Nanobody substitutions against the bacterial flagellar protein FlbD

Target, FlbD: MIKVTRLNDAVMVVNVEKIQSLQATPDTVITFTNHDKLMVKEPLEEISQRIVEYRRAVNCRPVDGENIGQSLHRQRVD

Starting nanobody (VHH), numbered sequentially along the chain: QVQLAESGGGLVQAGGSLRLSCAASGRTSSLLSMGWFRQAPGKERDFVAGIGYSGDRTYYADSVKGRFTITRDNYKNTLYLQMDSLKPEDTAVYYCKGIEEGYSPYSLIEVWGQGTLVTVSS

The predicted pose of the binder on its target:
């Protein structure tokens, strides 16, 4: 679970396991695996970093091994 | 429900300028990101420029960078496109697009205007 902020300043948590993609429109849009879309205030790069930190906290080691060097734009999450 | 209406199109000589407007009406409080697209005859609709809800973040297609400026006035619920140094290849129908939040925060809906024709003559 990670915290995100709606454009009306409402804070909510989302299930990282259900996130399919991120897109800048230029506002950040989260697409979930069920095709729901949520627009959030945080920049795409900040949401991507929160996902990486969540994955590291729940796993014994980083998801991509030693380095998270993928493009932050349209980052796919697993 | 949000409605979008474009205006300000017309005929202009190459090197000239136009300012397009897109007035939003209806449930404008649900309107989030906005942008401009264009469609030349026989081509697909192409991205021109986008602007975030707050107006602070903008994106431009490479073909218009430095010539076009997108702005929005959230008090007037109006999106603008200032087009300078116009070229014949800018000739197209220009469409205003909005992203609207539906009745659920998980429901984003694309809203389009009817378009305004810009013709740039040489």
């Amino acid at each position: 679970m990670i915290k995100v902020t709606r454009l009306n300043d409402a804070v909510m948590v989302v299930n990282v396991e259900k996130i399919q993609s991120l897109q800048a429109t230029p506002d950040t849009v989260i697409t979930f695996t069920n095709h729901d879309k949520l627009m959030v205030k945080e920049p795409l790069e900040e949401i991507s970093q929160r996902i990486v930190e969540y994955r590291r906290a729940v796993n014994c080691r980083p998801v991509d091994g030693e380095n998270i060097g993928q493009s932050l734009h349209r980052q796919r999450v697993d | 429900q949000v409605q979008l209406a474009e205006s300000g199109g017309g005929l202009v000589q190459a090197g000239g300028s136009l300012r397009l407007s897109c007035a939003a009406s209806g449930r404008t409080s649900s309107l989030l990101s906005m942008g401009w697209f264009r469609q030349a005859p026989g081509k697909e609709r192409d991205f021109v420029a986008g602007i975030g809800y707050s107006g602070d973040r903008t994106y431009y297609a490479d073909s218009v960078k430095g010539r076009f400026t997108i702005t929005r006035d959230n008090y007037k619920n109006t999106l603008y496109l200032q087009m300078d140094s116009l070229k014949p290849e800018d000739t197209a129908v220009y469409y205003c697009k909005g992203i609207e939040e539906g009745y659920s925060p998980y429901s984003l809906i694309e809203v389009w205007g009817q378009g305004t024709l810009v013709t740039v003559s040489s």

Nothing was measured at the bench; all structures and effects on binding are a model's predictions.

Design 1. Two binder substitutions came together: Ser33 to Asn in CDR1 and Leu108 to Val in CDR3. Ser33 had hydrogen-bonded to the target's loop residues Thr25 and Asp27, and Leu108 had rested against its strand residues Val29, Lys37 and Met39. The design underperformed the starting nanobody in silico, leaving that as the current lead. The complex could not be placed with confidence, so the new contacts were unknown. Asn is bulkier than Ser and Val is shorter than Leu, and either change could have spoiled the fit.

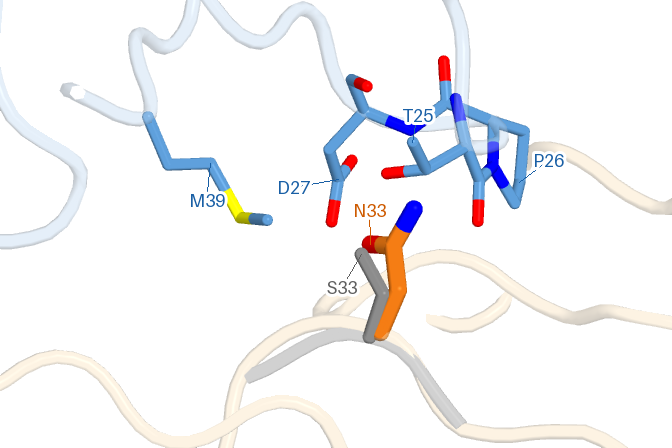
Ser33 to Asn, overlaid on the earlier pose near target Thr25 and Asp27, with the old side chain gray, the new one orange and target residues blue. In every panel, a dashed line is a polar contact in that particular model; the discussion ignores those that don't recur across predictions.

Design 2. Binder Leu108 to Glu put an acid where a hydrocarbon side chain had met target Val29, Lys37 and Met39. This underperformed the current lead in silico and was dropped. No reliable pose emerged. Although Glu could in principle pair with Lys37, Val and Met offer a charge little compensation for the water it must shed, which probably counted against it.

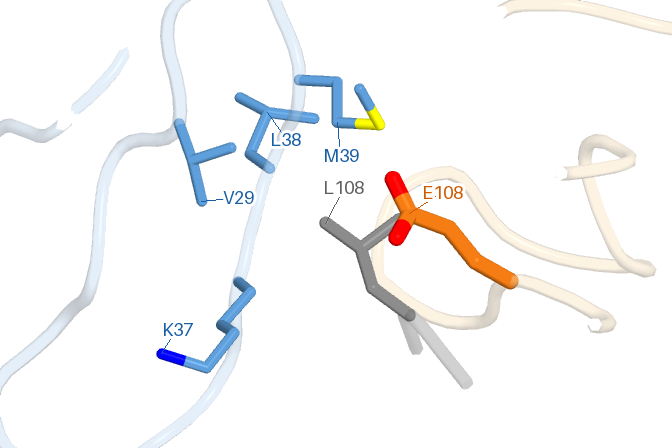
Leu108 to Glu beside target Val29, Lys37, Leu38 and Met39.

Design 3. In binder CDR2, Tyr53 to Arg replaced a ring that lay against target Leu7, at a position whose backbone hydrogen-bonded to target Asp27. The design ran about level with the current lead in silico and was not adopted. Arg kept the Leu7 contact and the backbone bond. Its long aliphatic stem could apparently stand in for the ring, and a main-chain bond need not depend on the side chain.

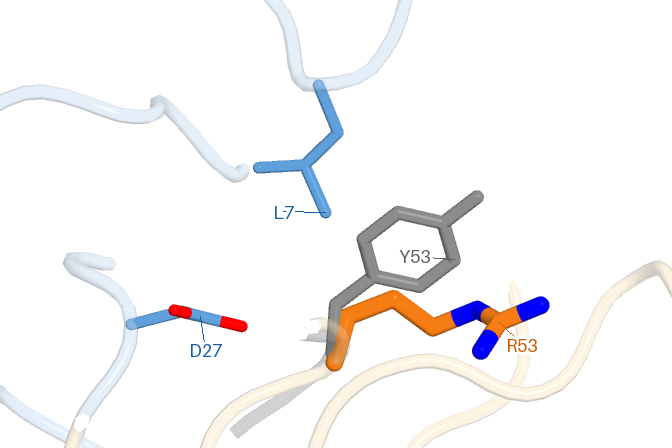
Tyr53 to Arg with target Leu7 and Asp27.

Design 4. Pro105 to Glu was combined with Leu108 to Val, both in binder CDR3. Pro105 had leaned on target Arg6, and Leu108 on Val29, Lys37 and Met39. Together they underperformed in silico, and the current lead stayed. The pose was too uncertain to show whether Glu reached Arg6. An acid near an arginine looks attractive on paper, but with Leu108 shortened at the same time, its own effect could not be separated out.

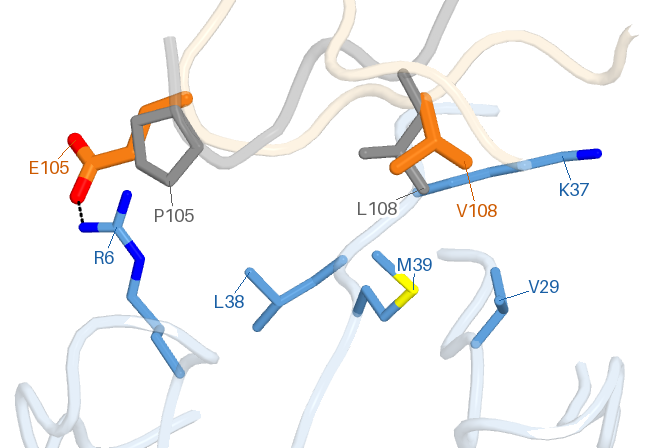
Pro105 to Glu and Leu108 to Val, with target Arg6, Val29, Lys37 and Met39.

Design 5. Binder Thr58 to Leu altered a CDR2 residue that only grazed target Pro26. In silico the result was roughly a tie with the current lead, which was retained. No dependable pose was available for the variant. Thr58 may simply have been too peripheral for a larger, greasier side chain to matter.

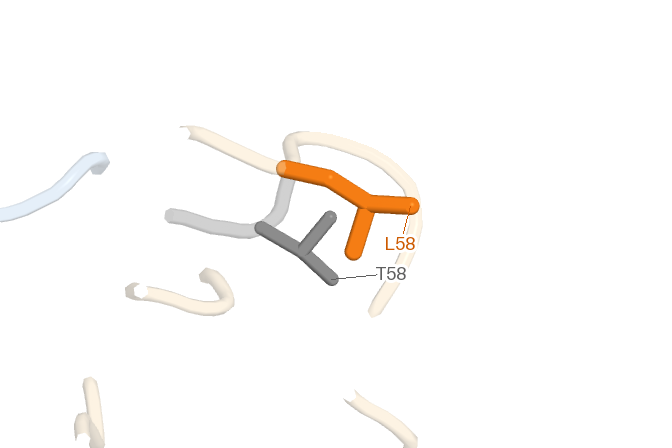
Thr58 to Leu, with no target residue near enough to be drawn.

Design 6. Binder Ser33 to Asp exchanged a hydroxyl for a carboxylate, where Ser had touched target Thr25 and hydrogen-bonded to it and to Asp27. The design outperformed the starting nanobody in silico and became the current lead. Asp33 kept a hydrogen bond to Thr25, made one to the backbone of Asp27, and fitted against Thr25, Asp27 and Met39. It also brought its negative charge close to that of Asp27, which would normally be a liability. Carboxylates are good acceptors for hydroxyls and backbone NH groups, however, and gripping the loop in this way plausibly outweighed the repulsion.

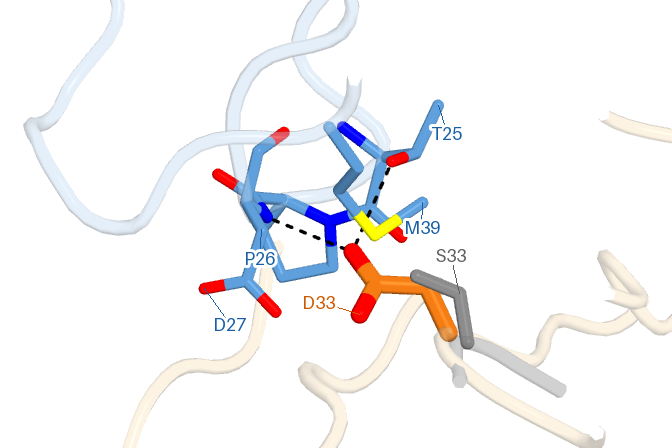
Ser33 to Asp beside target Thr25, Pro26, Asp27 and Met39.

Design 7. On the Asp33 background, binder Pro105 to Ile replaced the small ring that had rested on target Arg6. This substitution outperformed the current lead in silico and was carried forward with Asp33. Ile105 still met Arg6 and also reached target Leu38. The branched side chain likely covered more nonpolar surface on these strand residues, although removing proline's backbone constraint may also have helped.

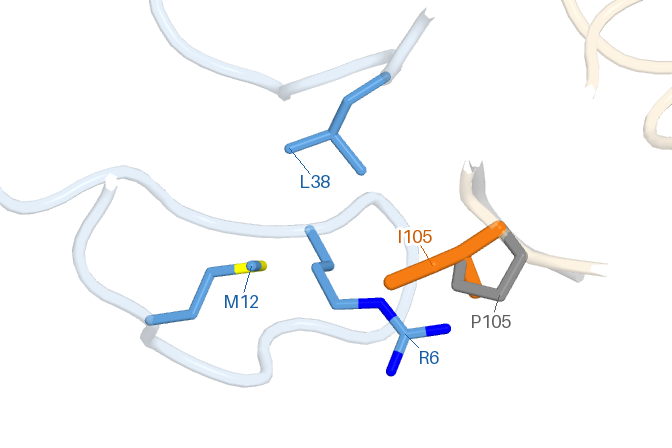
Pro105 to Ile with target Arg6, Met12 and Leu38.

Design 8. Binder Asp33 to Thr removed the carboxylate that had bonded to target Thr25 and the Asp27 backbone and had lain against Met39. The design underperformed the current lead by a wide margin in silico and was discarded. Thr33 hydrogen-bonded to Thr25 and Asp27 and still touched Met39, but the bond to the Asp27 backbone was gone. Elsewhere, binder Glu101 gained a salt bridge with target Arg6, and Ile105 reached target Met12. Neither these gains nor the relief of like charges made up the difference, suggesting that the carboxylate's hold on the backbone mattered more.

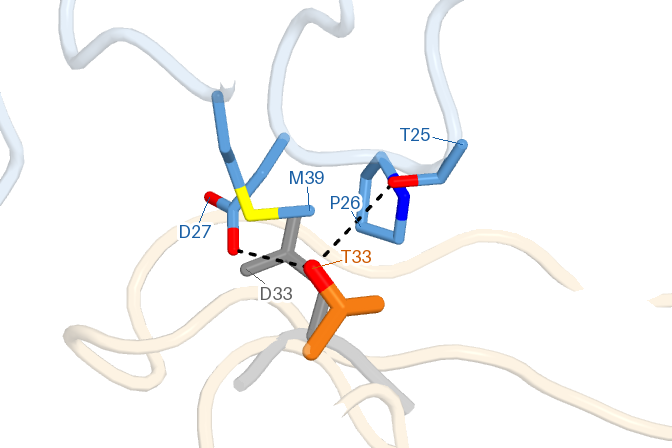
Asp33 to Thr next to target Thr25, Asp27 and Met39.

Design 9. Binder Leu108 to Glu was tried again, now alongside Asp33 and Ile105, with Leu still lying across target Val29, Lys37 and Met39. It heavily underperformed in silico, so Leu stayed. Once again the model could not settle on a pose. The result on both backgrounds supported the inference that this patch suited a nonpolar side chain, despite the nearby lysine.

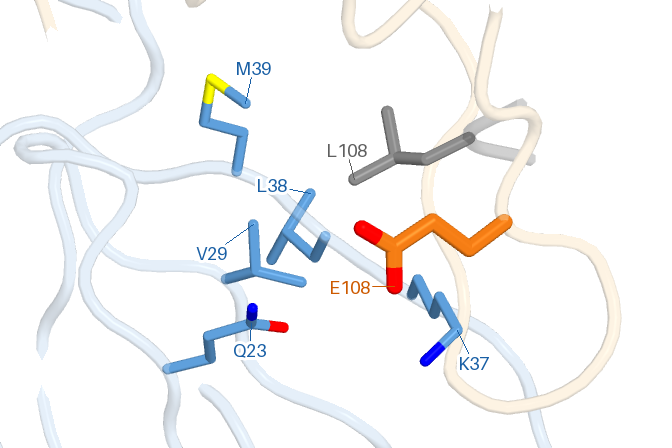
Leu108 to Glu, overlaid on the earlier pose near target Val29, Lys37 and Met39.

Design 10. In binder CDR1, Leu32 to Ile moved the branch point of a side chain that nestled against target Leu7 and Met39. The current lead outperformed this variant in silico and was kept. Ile32 touched the same residues, but binder Arg57 lost a contact with target Pro43. The local contacts did not explain the decline. Branching next to the backbone may have shifted how the binder sat.

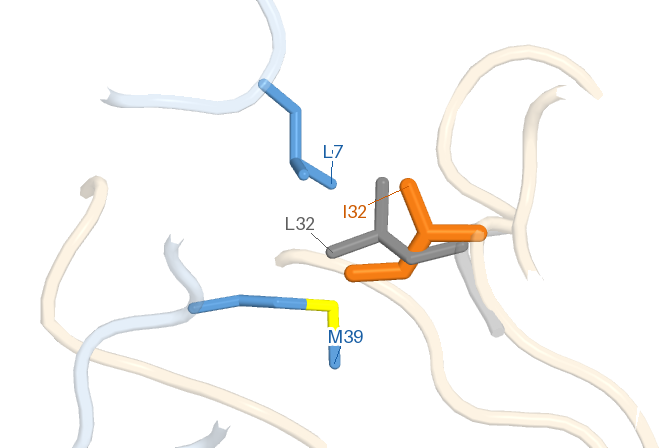
Leu32 to Ile with target Leu7 and Met39.

Design 11. Binder Leu108 to Val, this time alone, shortened the side chain that spanned target Val29, Lys37 and Met39. It underperformed severely in silico and was not kept. Val108 touched Lys37 and Leu38 but no longer reached Val29 or Met39. Read with the Glu variants, this suggested that the position needed Leu's reach as well as its nonpolar character. It also meant that Val108 could have accounted for the losses in designs 1 and 4, leaving the effects of Asn33 and Glu105 unresolved.

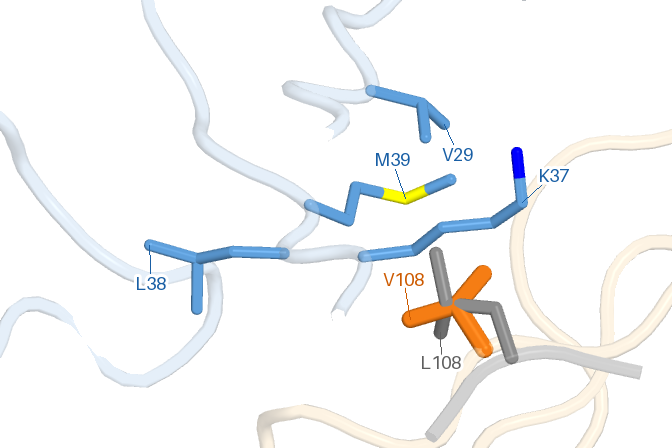
Leu108 to Val beside target Val29, Lys37, Leu38 and Met39.

Design 12. Binder Asp33 to Arg reversed the charge of the residue that bonded to target Thr25 and the backbone of Asp27. In silico the design greatly underperformed the current lead, and Asp33 remained. The prediction gave no trustworthy pose, and so no evidence of a salt bridge with Asp27. Arg is much longer than Asp and donates hydrogen bonds instead of accepting them, so it probably could not use the same site.

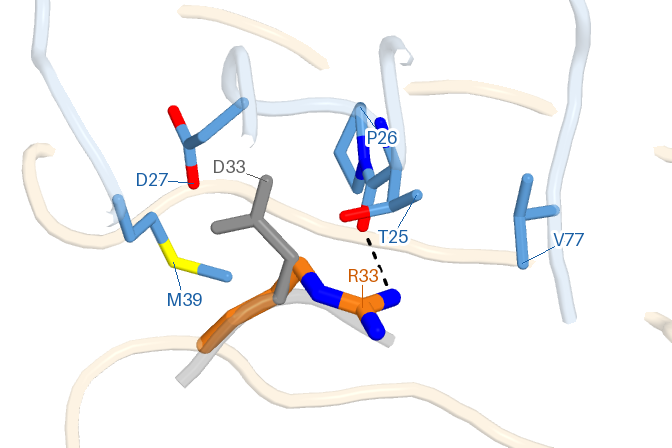
Asp33 to Arg near target Thr25, Pro26, Asp27 and Met39.

Design 13. Binder Tyr53 to Leu put an aliphatic side chain at the position that touched target Leu7 and bonded through its backbone to Asp27. It neither outperformed nor underperformed the current lead appreciably in silico, and Tyr was retained. Leu53 kept the Leu7 contact, but the backbone bond disappeared, as did a contact between binder Tyr59 and target Pro26. Meanwhile, binder Glu101 paired with target Arg6 and Ile105 reached Met12, so losses and gains may have canceled. Tyr, Arg and Leu all touched Leu7, suggesting that this contact was undemanding.

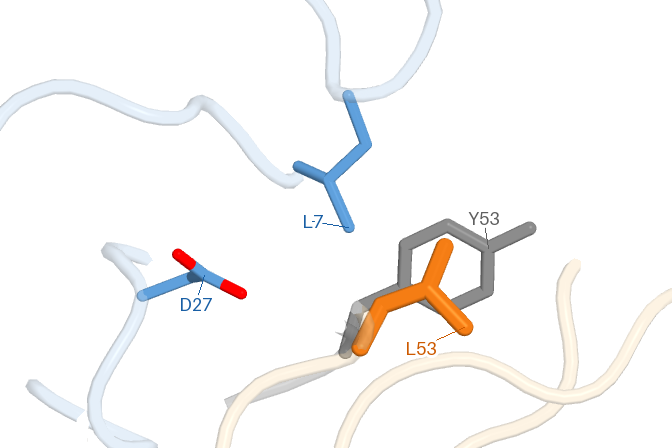
Tyr53 to Leu with target Leu7 and Asp27.

Design 14. In binder CDR3, Tyr106 to Thr removed a ring that lay against target Phe32, Asp36 and Leu38, at a residue whose backbone hydrogen-bonded to that of Lys37. The smaller residue underperformed in silico, leaving the current lead unchanged. Thr106 preserved the backbone bond and the Asp36 contact but fell short of Phe32 and Leu38. Main-chain pairing therefore seemed to be only part of this position's value, with the ring adding useful hydrophobic cover.

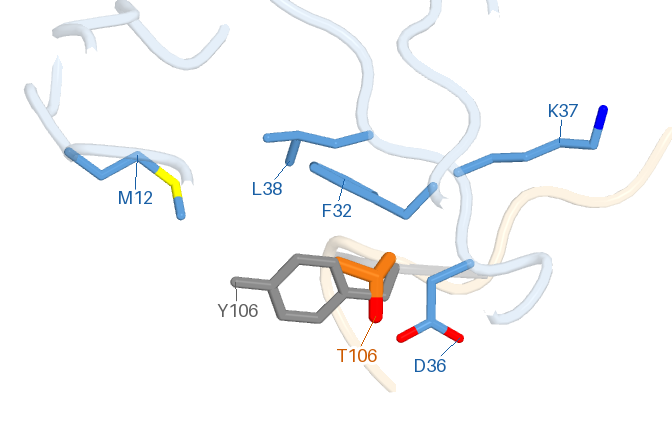
Tyr106 to Thr among target Phe32, Asp36, Lys37 and Leu38.

Design 15. Binder Asp33 to Ser restored the starting residue while keeping Ile105, removing the acid that engaged target Thr25, Met39 and the Asp27 backbone. The reversion underperformed sharply in silico and was set aside. Ser33 hydrogen-bonded to Thr25 and Asp27 but lacked the Met39 contact and the bond to the Asp27 backbone. Since Thr33 had kept Met39 and also fared badly, the carboxylate and its backbone bond were the likelier source of Asp's advantage.

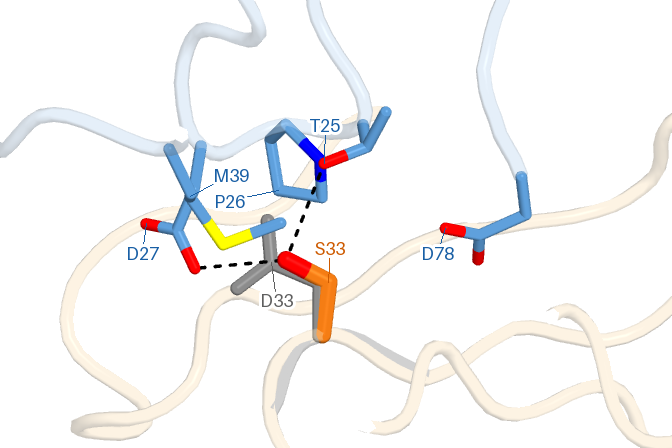
Asp33 to Ser near target Thr25, Asp27 and Met39, with the earlier binder overlaid on the new pose.

Design 16. Gly50 to Ala in binder CDR2 was paired with Ser107 to Thr in CDR3, each adding a methyl group. Gly50 had just brushed target Pro26, and Ser107 had been marginally in contact with target Lys37. The pair outperformed the current lead in silico, and both were carried forward. Ala50 lightly touched Thr25 as well as Pro26, while Thr107 still only skimmed Lys37. Such slight contacts did not explain the gain. The methyl groups may have steadied the binder's backbone, but neither substitution could be credited alone.

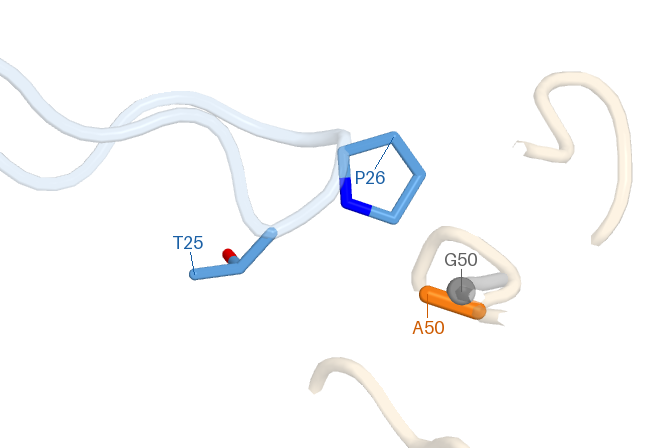
Gly50 to Ala beside target Thr25 and Pro26.

Design 17. Binder Gly52 to Asp added an acidic side chain at a CDR2 position that had made only glancing contact with target Pro26 and Asp27. This design markedly underperformed the current lead in silico, and Gly was kept. Asp52 sat close to the like charge of Asp27 without forming a hydrogen bond. Binder Asp33 and Ala50 gained contact with Pro26, but Arg57 lost its contacts with Pro26 and Pro43. Unlike Asp33, this acid apparently incurred repulsion with no bond to offset it, and it may also have crowded the loop.

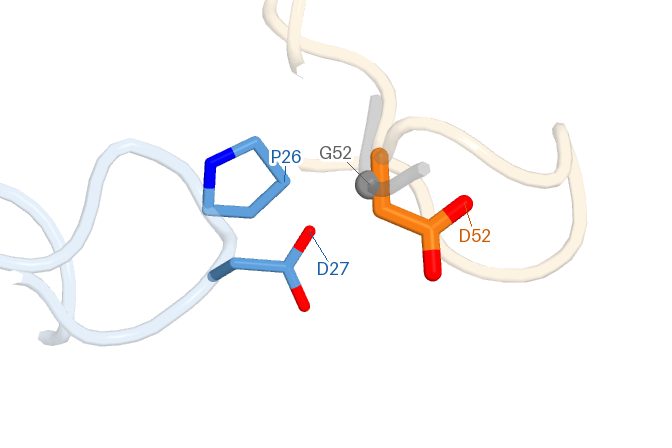
Gly52 to Asp next to target Pro26 and Asp27.

The best overall was design 16, carrying Ser33 to Asp, Gly50 to Ala, Pro105 to Ile and Ser107 to Thr. It far outperformed the starting nanobody in silico, though its predicted interface was only moderately confident.

Final nanobody: QVQLAESGGGLVQAGGSLRLSCAASGRTSSLLDMGWFRQAPGKERDFVAAIGYSGDRTYYADSVKGRFTITRDNYKNTLYLQMDSLKPEDTAVYYCKGIEEGYSIYTLIEVWGQGTLVTVSS

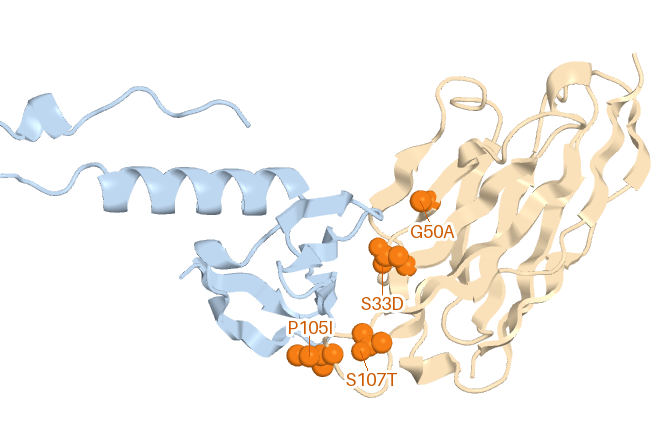
The final complex, with FlbD pale blue, the nanobody pale orange and side chains that differ from the start as orange spheres.

On FlbD's strands, the predictions favored substantial hydrophobic side chains from CDR3: Leu108 reaching target Val29 and Met39, Tyr106 covering Phe32 and Leu38 while pairing with the Lys37 backbone, and Ile105 meeting Arg6 and Leu38. Binder Leu32 was preferred over Ile against target Leu7 and Met39. Binder Ile99, against Thr25 and Met39, and Glu101, salt-bridged to Arg6, also contributed contacts but were never varied.

At the target's Thr25 to Asp27 loop, the predictions favored a short carboxylate at binder position 33, bonded to Thr25 and the Asp27 backbone, with Gly at 52 and the combination of Ala50 and Thr107. Binder Arg57 and Tyr59, both untested, flanked Pro26 in the final model, where Arg57 also formed a salt bridge with Asp27. Positions 53 and 58 tolerated the substitutions tried. The changes to avoid, by these predictions, were Val or Glu at 108, a small residue in place of Tyr106, Ser, Thr or Arg at 33, and an acid at 52 with nothing to offset its closeness to Asp27.